# Shaping a minibinder against a bacterial DUF4286 protein

Our target is a bacterial protein of the DUF4286 family. Its binding site combines an accessible strand edge, a neighbouring stretch of loop and short helix, and a patch of aromatic and aliphatic side chains with arginines nearby.

Here is the target: MAQKGRGIFMVYVDIDAQHVQEFNEWYNKEHLPELLSVPGILSAARYEAVKGGPKYLACYELESVAVMQTPAFTSRPRTPWGQKVSPSVIGKNLTRIVGEQIYPDGVEMPDRGMAPVLQIGRMSVPAEVDAEWNAWYSGEYVPGYRKVPGVIYARRYRVLEGTSGYSTVYEFASTAVPESPEWKEQQEHSSPNSPRMRQAMTHAPGSAGVYVRVNS

And here is our starting minibinder, 72 residues long: SEVEEYKEAAKIIKHALENYAQESDELEEMKKVAKKMEKLLDKPNITEEDLKKIKEYKDVTQEYIDRVIGNQ

A model of the two together, with the target as the first chain:
Amino acid sequence: MAQKGRGIFMVYVDIDAQHVQEFNEWYNKEHLPELLSVPGILSAARYEAVKGGPKYLACYELESVAVMQTPAFTSRPRTPWGQKVSPSVIGKNLTRIVGEQIYPDGVEMPDRGMAPVLQIGRMSVPAEVDAEWNAWYSGEYVPGYRKVPGVIYARRYRVLEGTSGYSTVYEFASTAVPESPEWKEQQEHSSPNSPRMRQAMTHAPGSAGVYVRVNS
Amino acid sequence: SEVEEYKEAAKIIKHALENYAQESDELEEMKKVAKKMEKLLDKPNITEEDLKKIKEYKDVTQEYIDRVIGNQ
Repeated sequence: MAQKGRGIFMVYVDIDAQHVQEFNEWYNKEHLPELLSVPGILSAARYEAVKGGPKYLACYELESVAVMQTPAFTSRPRTPWGQKVSPSVIGKNLTRIVGEQIYPDGVEMPDRGMAPVLQIGRMSVPAEVDAEWNAWYSGEYVPGYRKVPGVIYARRYRVLEGTSGYSTVYEFASTAVPESPEWKEQQEHSSPNSPRMRQAMTHAPGSAGVYVRVNS
Repeated sequence: SEVEEYKEAAKIIKHALENYAQESDELEEMKKVAKKMEKLLDKPNITEEDLKKIKEYKDVTQEYIDRVIGNQ
């Protein structure tokens, strides 16, 4: 049963068309089972972008970010198959994100599966507005989006490893949610501050992305 | 041969470093080390001293790849 944690590990990569079939087979048949055997990796899902990018995403729920420093994670040997088709060998635009949850700020960890659709923002904000921007994002912006029909859950992360300062992960019931009038209305009307605060942040390339689950 | 094995390793190392999107001073240094490795491997006469340097450059860049880029 899939479980949520206080940490998240996301691997983004583009894969050339000639490699996609074997890359997906390797990831699903060998790589995900290996990573799920690591203590503290609670669940995993693979996604393909329908908007933004990079094209492929592997998303891992971590009990805590400390998992990334354990020998079970750091000392895993490469297999012969992985040496041929892993993201570092055949991938392009490879990006990894390790994030620690900052919203919701409670200790409750919902015990439910990964959503069929994600929208993921990866963004940075200037240091001088960081505190105000975070207060707005957690207190006003995300709560507005969480009320939209079809939004299952929403979490924010401070990025500990990666190129952006923060990430927001929305879980959707379907790809129709980000296309809905209710979703689009939140950009400007979630609070009086939303237009100004949205202008303060910079998205990473390919952000925000919309990702549909591809592993079963 | 040992030289051909190092050439293959250099191609894989170069690919990983060039396609990792997260820029840093350490990444740029590793790209320079990988380039030094390639230059030695391109010599018409590779000496035993060259092979020692090639191994050193391979080990340094591979350690970075394993630690920072990973195999996930």

All structures here are computer models, and all effects on binding are predicted from them, not measured.

At the start, binder H15 and A16, in helix 1, sit against target residues S88 to G91. Binder residues 19 to 22 run along the target's strand around L94, while the binder's tail reaches target F9, Y27 and H31. We compare each variant with the best design so far, which I'll call the template.

## Helix 1, helix 3 and the strand edge

We begin with D66F/I69Q, and the predicted result is a large setback. In the template, these helix 3 residues only graze the target, D66 at R78 and I69 at S88, L94 and R96. The variant cannot be placed reliably on the target, and such light contacts don't explain why.

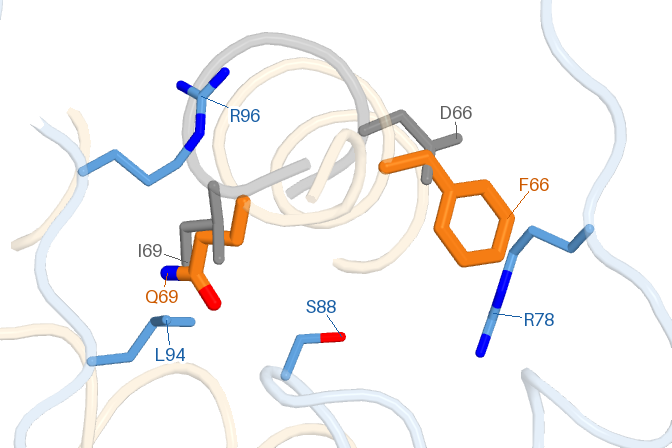
Binder changes I69Q and D66F, with old side chains in gray, new ones in orange, and target R78, S88, L94 and R96 in blue. The close-ups each come from a single predicted structure, whose polar contacts are dashed; the text follows the consensus of the predictions, so the two can differ.

Introducing H15L/A21H into the binder sharply lowers its predicted affinity. H15 normally rests on target V89 and I90 and hydrogen-bonds to the backbone of V89 and G91, while A21, in the following loop, pairs its backbone with target L94. No dependable complex emerges. Leucine cannot make histidine's side-chain hydrogen bonds, but either change could be responsible.

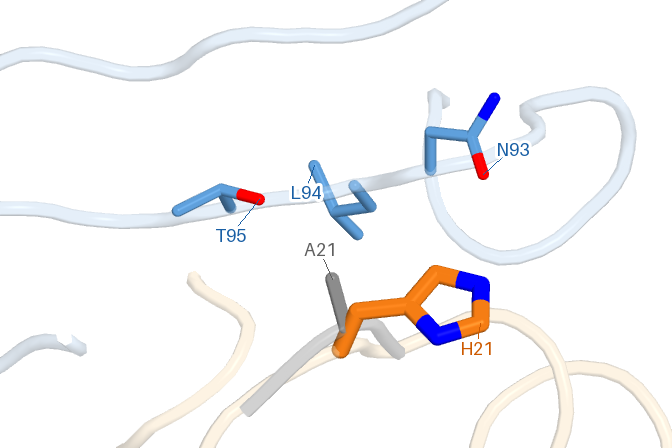
Binder change A21H beside target N93, L94 and T95.

If you make A16R/I69V, modelled binding goes down. The small A16 lies against target S88, where arginine may be too bulky, and valine shortens the lightly engaged I69. With the variant's position uncertain, crowding remains a guess.

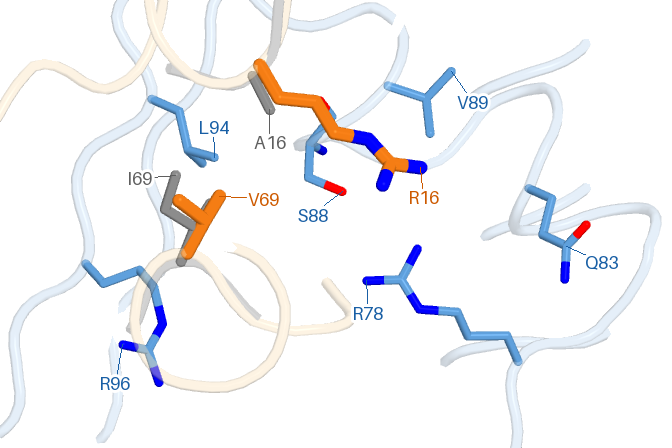
Binder changes A16R and I69V with target R78, S88, V89, L94 and R96.

H15V/V68D is expected to render the binder far less potent at binding. Valine removes the ring that bonds to target V89 and G91, and aspartate puts a charge on helix 3, where the V68 backbone bonds to target R96. The model finds no convincing arrangement, and we cannot separate the two effects.

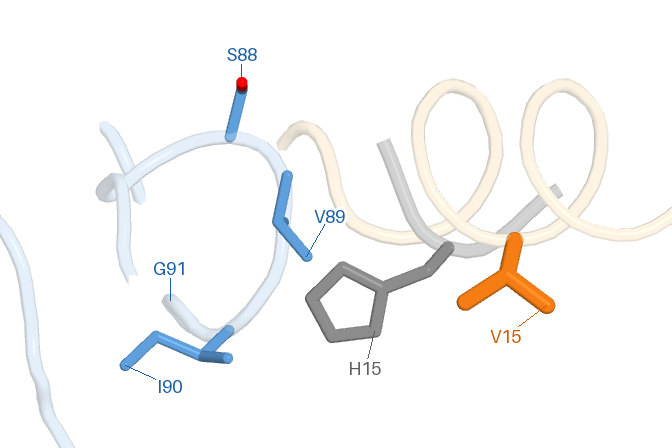
Binder change H15V beside target S88, V89, I90 and G91.

Y20Q/D66N seems to diminish predicted affinity greatly. The binder's Y20 lays its ring on target L94 and R96, and D66 brushes target R78. Losing an aromatic surface or a negative charge could each matter, though we have no trustworthy structure to check. Our template is still the starting design.

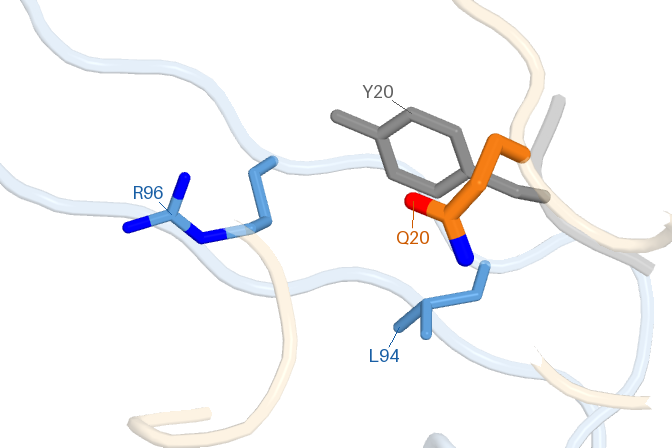
Binder change Y20Q next to target L94 and R96.

## The tail and the loop after helix 1

With Q22D/Q72I on the binder, computed binding is far up on the template. Q72 lay against target F9, L35 and F73. I72 lies against F9, V11 and R96 and keeps the backbone hydrogen bonds to target Y27 and H31. A branched hydrocarbon plausibly suits this greasy patch better than an amide does. Nearby, binder I69 gains a backbone bond to target R96, and binder N71 gains one to R76.

In the loop, D22 touches only target T163, giving up glutamine's contacts with T95 and R96. The credit belongs to the pair, and both changes enter the template.

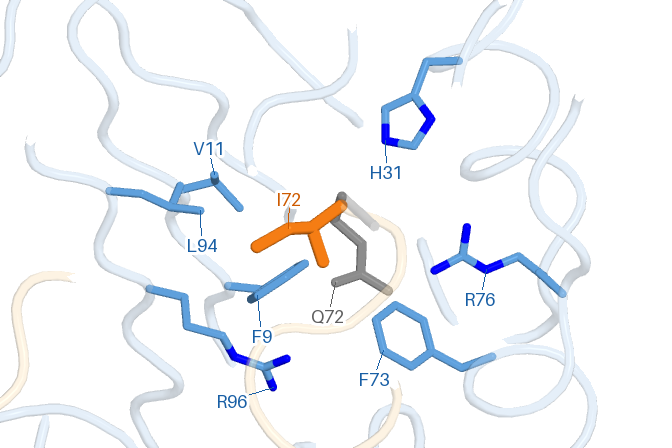
Binder change Q72I among target F9, V11, H31, F73 and R96.

For Y20F, the prediction is an improvement. Tyrosine touched target L94 and R96; phenylalanine stays on L94 alone, and binder A21 gains contact with target T95. Shedding the hydroxyl may let the loop settle better along the strand. We carry F20 forward.

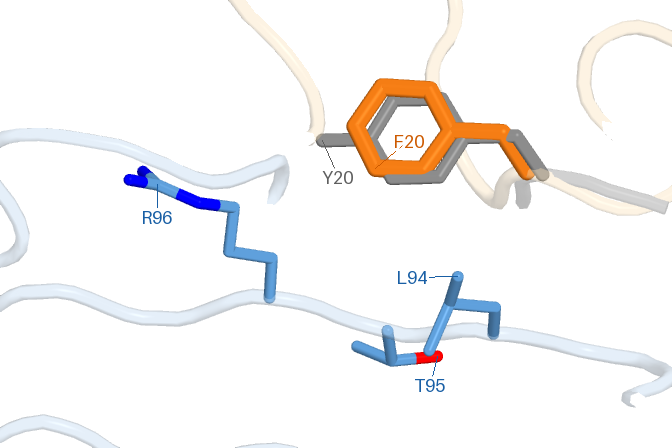
Binder change Y20F with target L94, T95 and R96.

Introducing V68T/I72V lowers predicted affinity a great deal. V72 still reaches target F9 and V11, but trades R96 for F73. Position 68, which had only skimmed target R96, now bonds to it through the backbone, while binder I69 loses that bond and F20 leaves target L94. Two modest changes appear to disturb both tail and loop, and we keep neither.

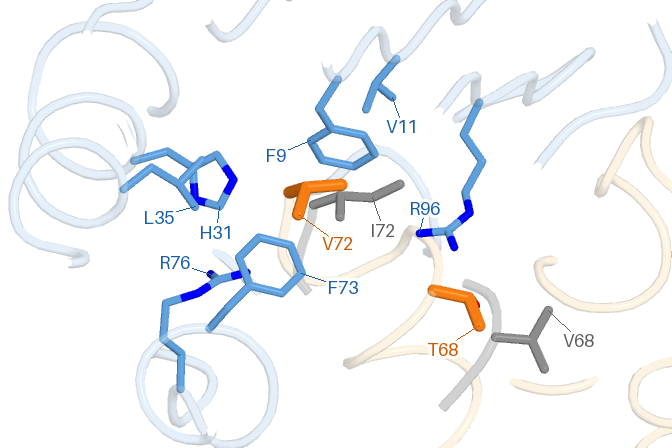
Binder changes I72V and V68T with target F9, V11, F73 and R96.

If you make V68Q/N71Y, expected binding falls steeply. In the template, V68 hardly meets target R96, while N71 nestles against R76 and R78 and hydrogen-bonds to R76 and P77. The variant has no reliable docked structure, so we cannot say which larger side chain causes the trouble.

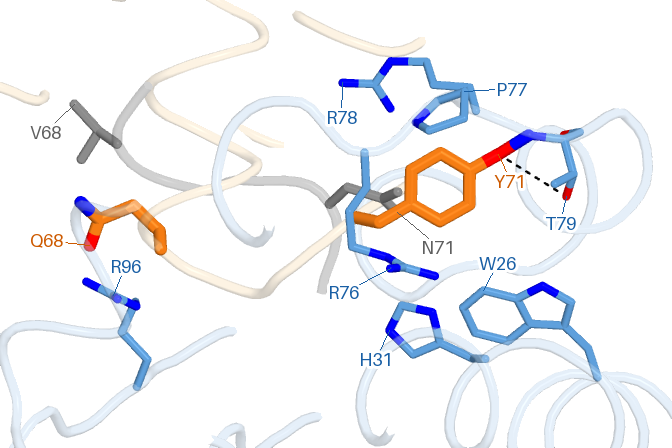
Binder changes N71Y and V68Q with target W26, H31, R76, R78 and R96.

## Around the target's short helix

H15Y may leave the binder less potent at binding than the template, according to the prediction. Tyrosine still covers target V89 and I90, but its hydrogen bonds go to the backbone of I90 and G91, where histidine's went to V89 and G91. The smaller ring probably fits this backbone better, so H15 stays.

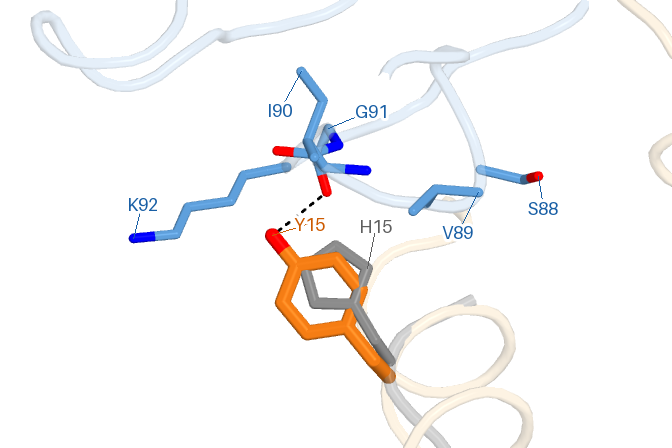
Binder change H15Y beside target V89, I90, G91 and K92.

G70D seems to diminish modelled affinity severely. Glycine, in the tail, offered just a backbone bond to target R78. Aspartate makes a salt bridge with R78 and hydrogen bonds to target S86 and S88, which sounds attractive. But look elsewhere: binder H15 loses target I90, I69 loses its bond to R96, and N71 no longer leans on R76. Accommodating the new side chain may cost more than it earns.

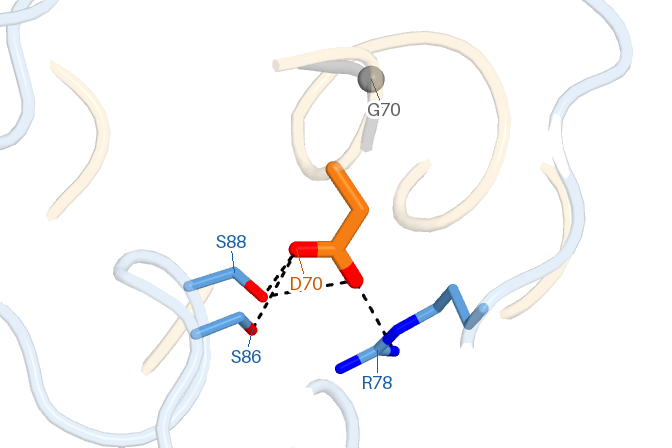
Binder change G70D with target R78, S86 and S88.

With I12Y on the binder, predicted binding is about flat. I12, in helix 1, had no lasting contact with the target. Tyrosine reaches target S88 and V89 and hydrogen-bonds to R78 and S88, but binder A16 loses its own contact with S88. Gain and loss may cancel, and the template keeps isoleucine.

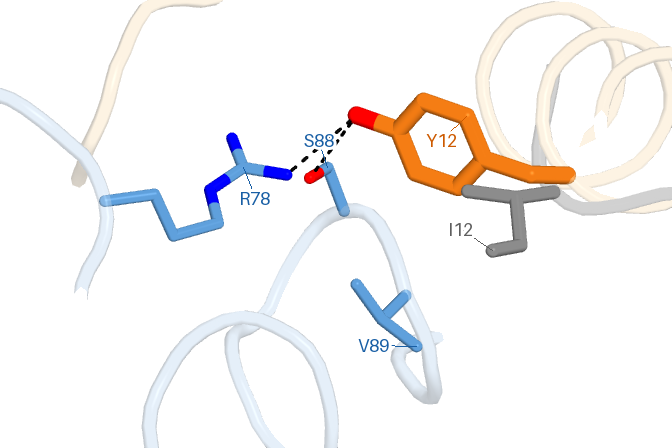
Binder change I12Y near target R78, S88 and V89.

## The strand edge and the neighbouring loops

A21E, in summary, is a roughly neutral change in the prediction. Like alanine, glutamate pairs its backbone with target L94 and touches T95, and it adds packing against N93 and L94. That brings no evident benefit, perhaps because the backbone does most of the work here. We don't adopt it.

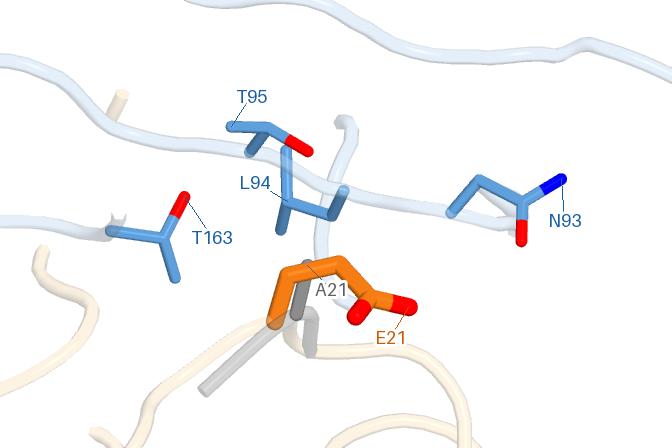
Binder change A21E with target N93, L94, T95 and T163.

Introducing N19L greatly lowers computed affinity. N19, at the end of helix 1, rests against target K92 and makes backbone-to-backbone bonds with N93 and L94. Leucine has the same backbone atoms, yet gives no credible complex. Asparagine often stabilizes the turn out of a helix, so it may hold the shape this pairing needs.

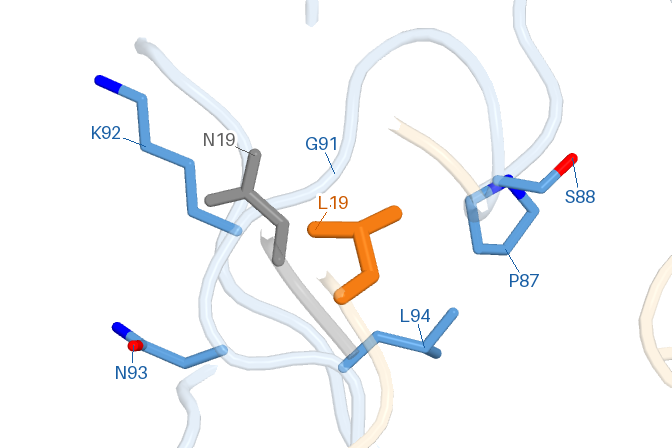
Binder change N19L with target G91, K92, N93 and L94.

If you make A21V/N71Y, predicted binding goes up. V21 retains the backbone pairing with target L94 and lies along N93 to T95, as suits a strand-favoring residue. Y71 keeps asparagine's backbone bond to target R76, spreads across W26, H31, P77, R78, G82 and S86, and hydrogen-bonds to T79.

That broad aromatic contact is a tempting explanation, but neither change is tested alone, and N71Y fared badly alongside V68Q. Both V21 and Y71 join the template.

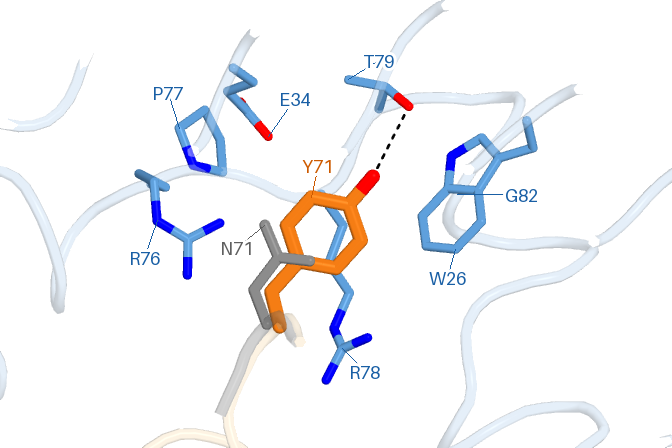
Binder change N71Y among target W26, R76, P77, R78, T79 and G82.

H15L is predicted to render the binder much less potent at binding. Histidine's hold on target V89 to G91 disappears, and leucine finds no stable contact in its place. Binder A16 also leaves target S88, and although N19 picks up target G91, that apparently cannot compensate. This single change suggests that hydrophobic bulk is no substitute for histidine's hydrogen bonds.

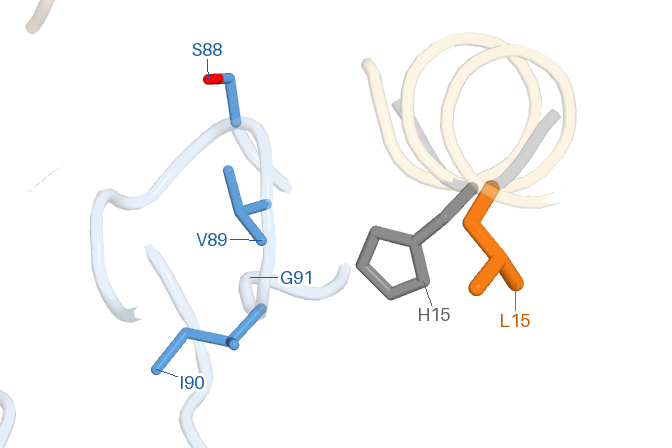
Binder change H15L beside target S88, V89, I90 and G91.

## The whole interface

The best design carries Y20F/A21V/Q22D/N71Y/Q72I. Its interface is modelled with confidence, and it is predicted to bind far better than the starting design.

Here is its sequence: SEVEEYKEAAKIIKHALENFVDESDELEEMKKVAKKMEKLLDKPNITEEDLKKIKEYKDVTQEYIDRVIGYI

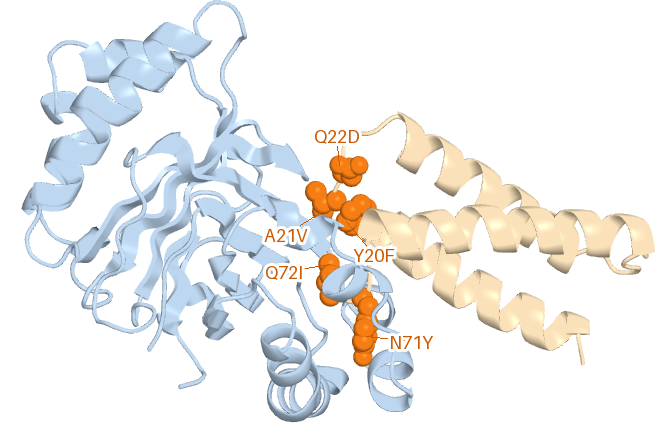
The final complex, with the target in pale blue, the binder in pale orange and side chains that differ from the start as orange spheres.

So what does this target want from a binder? In helix 1, the predictions favor histidine at 15, bonding to the backbone of target V89 and G91, and asparagine at 19, leading into the strand pairing. Along the strand, they favor phenylalanine at 20 against target L94, and a residue at 21 that preserves the backbone bond, as alanine, glutamate and valine all do.

In the tail, they favor glycine at 70, tyrosine at 71 reaching toward target W26 and T79, and isoleucine at 72 on target F9 and V11. Remember that the support for Y71 comes together with V21, and that for I72 together with D22.

They argue against leucine or tyrosine at 15, leucine at 19 and aspartate at 70. Every variant that alters 16, 66, 68 or 69 also does worse, though always with two changes at once. And they give no reward here for a new salt bridge or extra hydrogen bonds near target S88 when existing contacts are lost in exchange.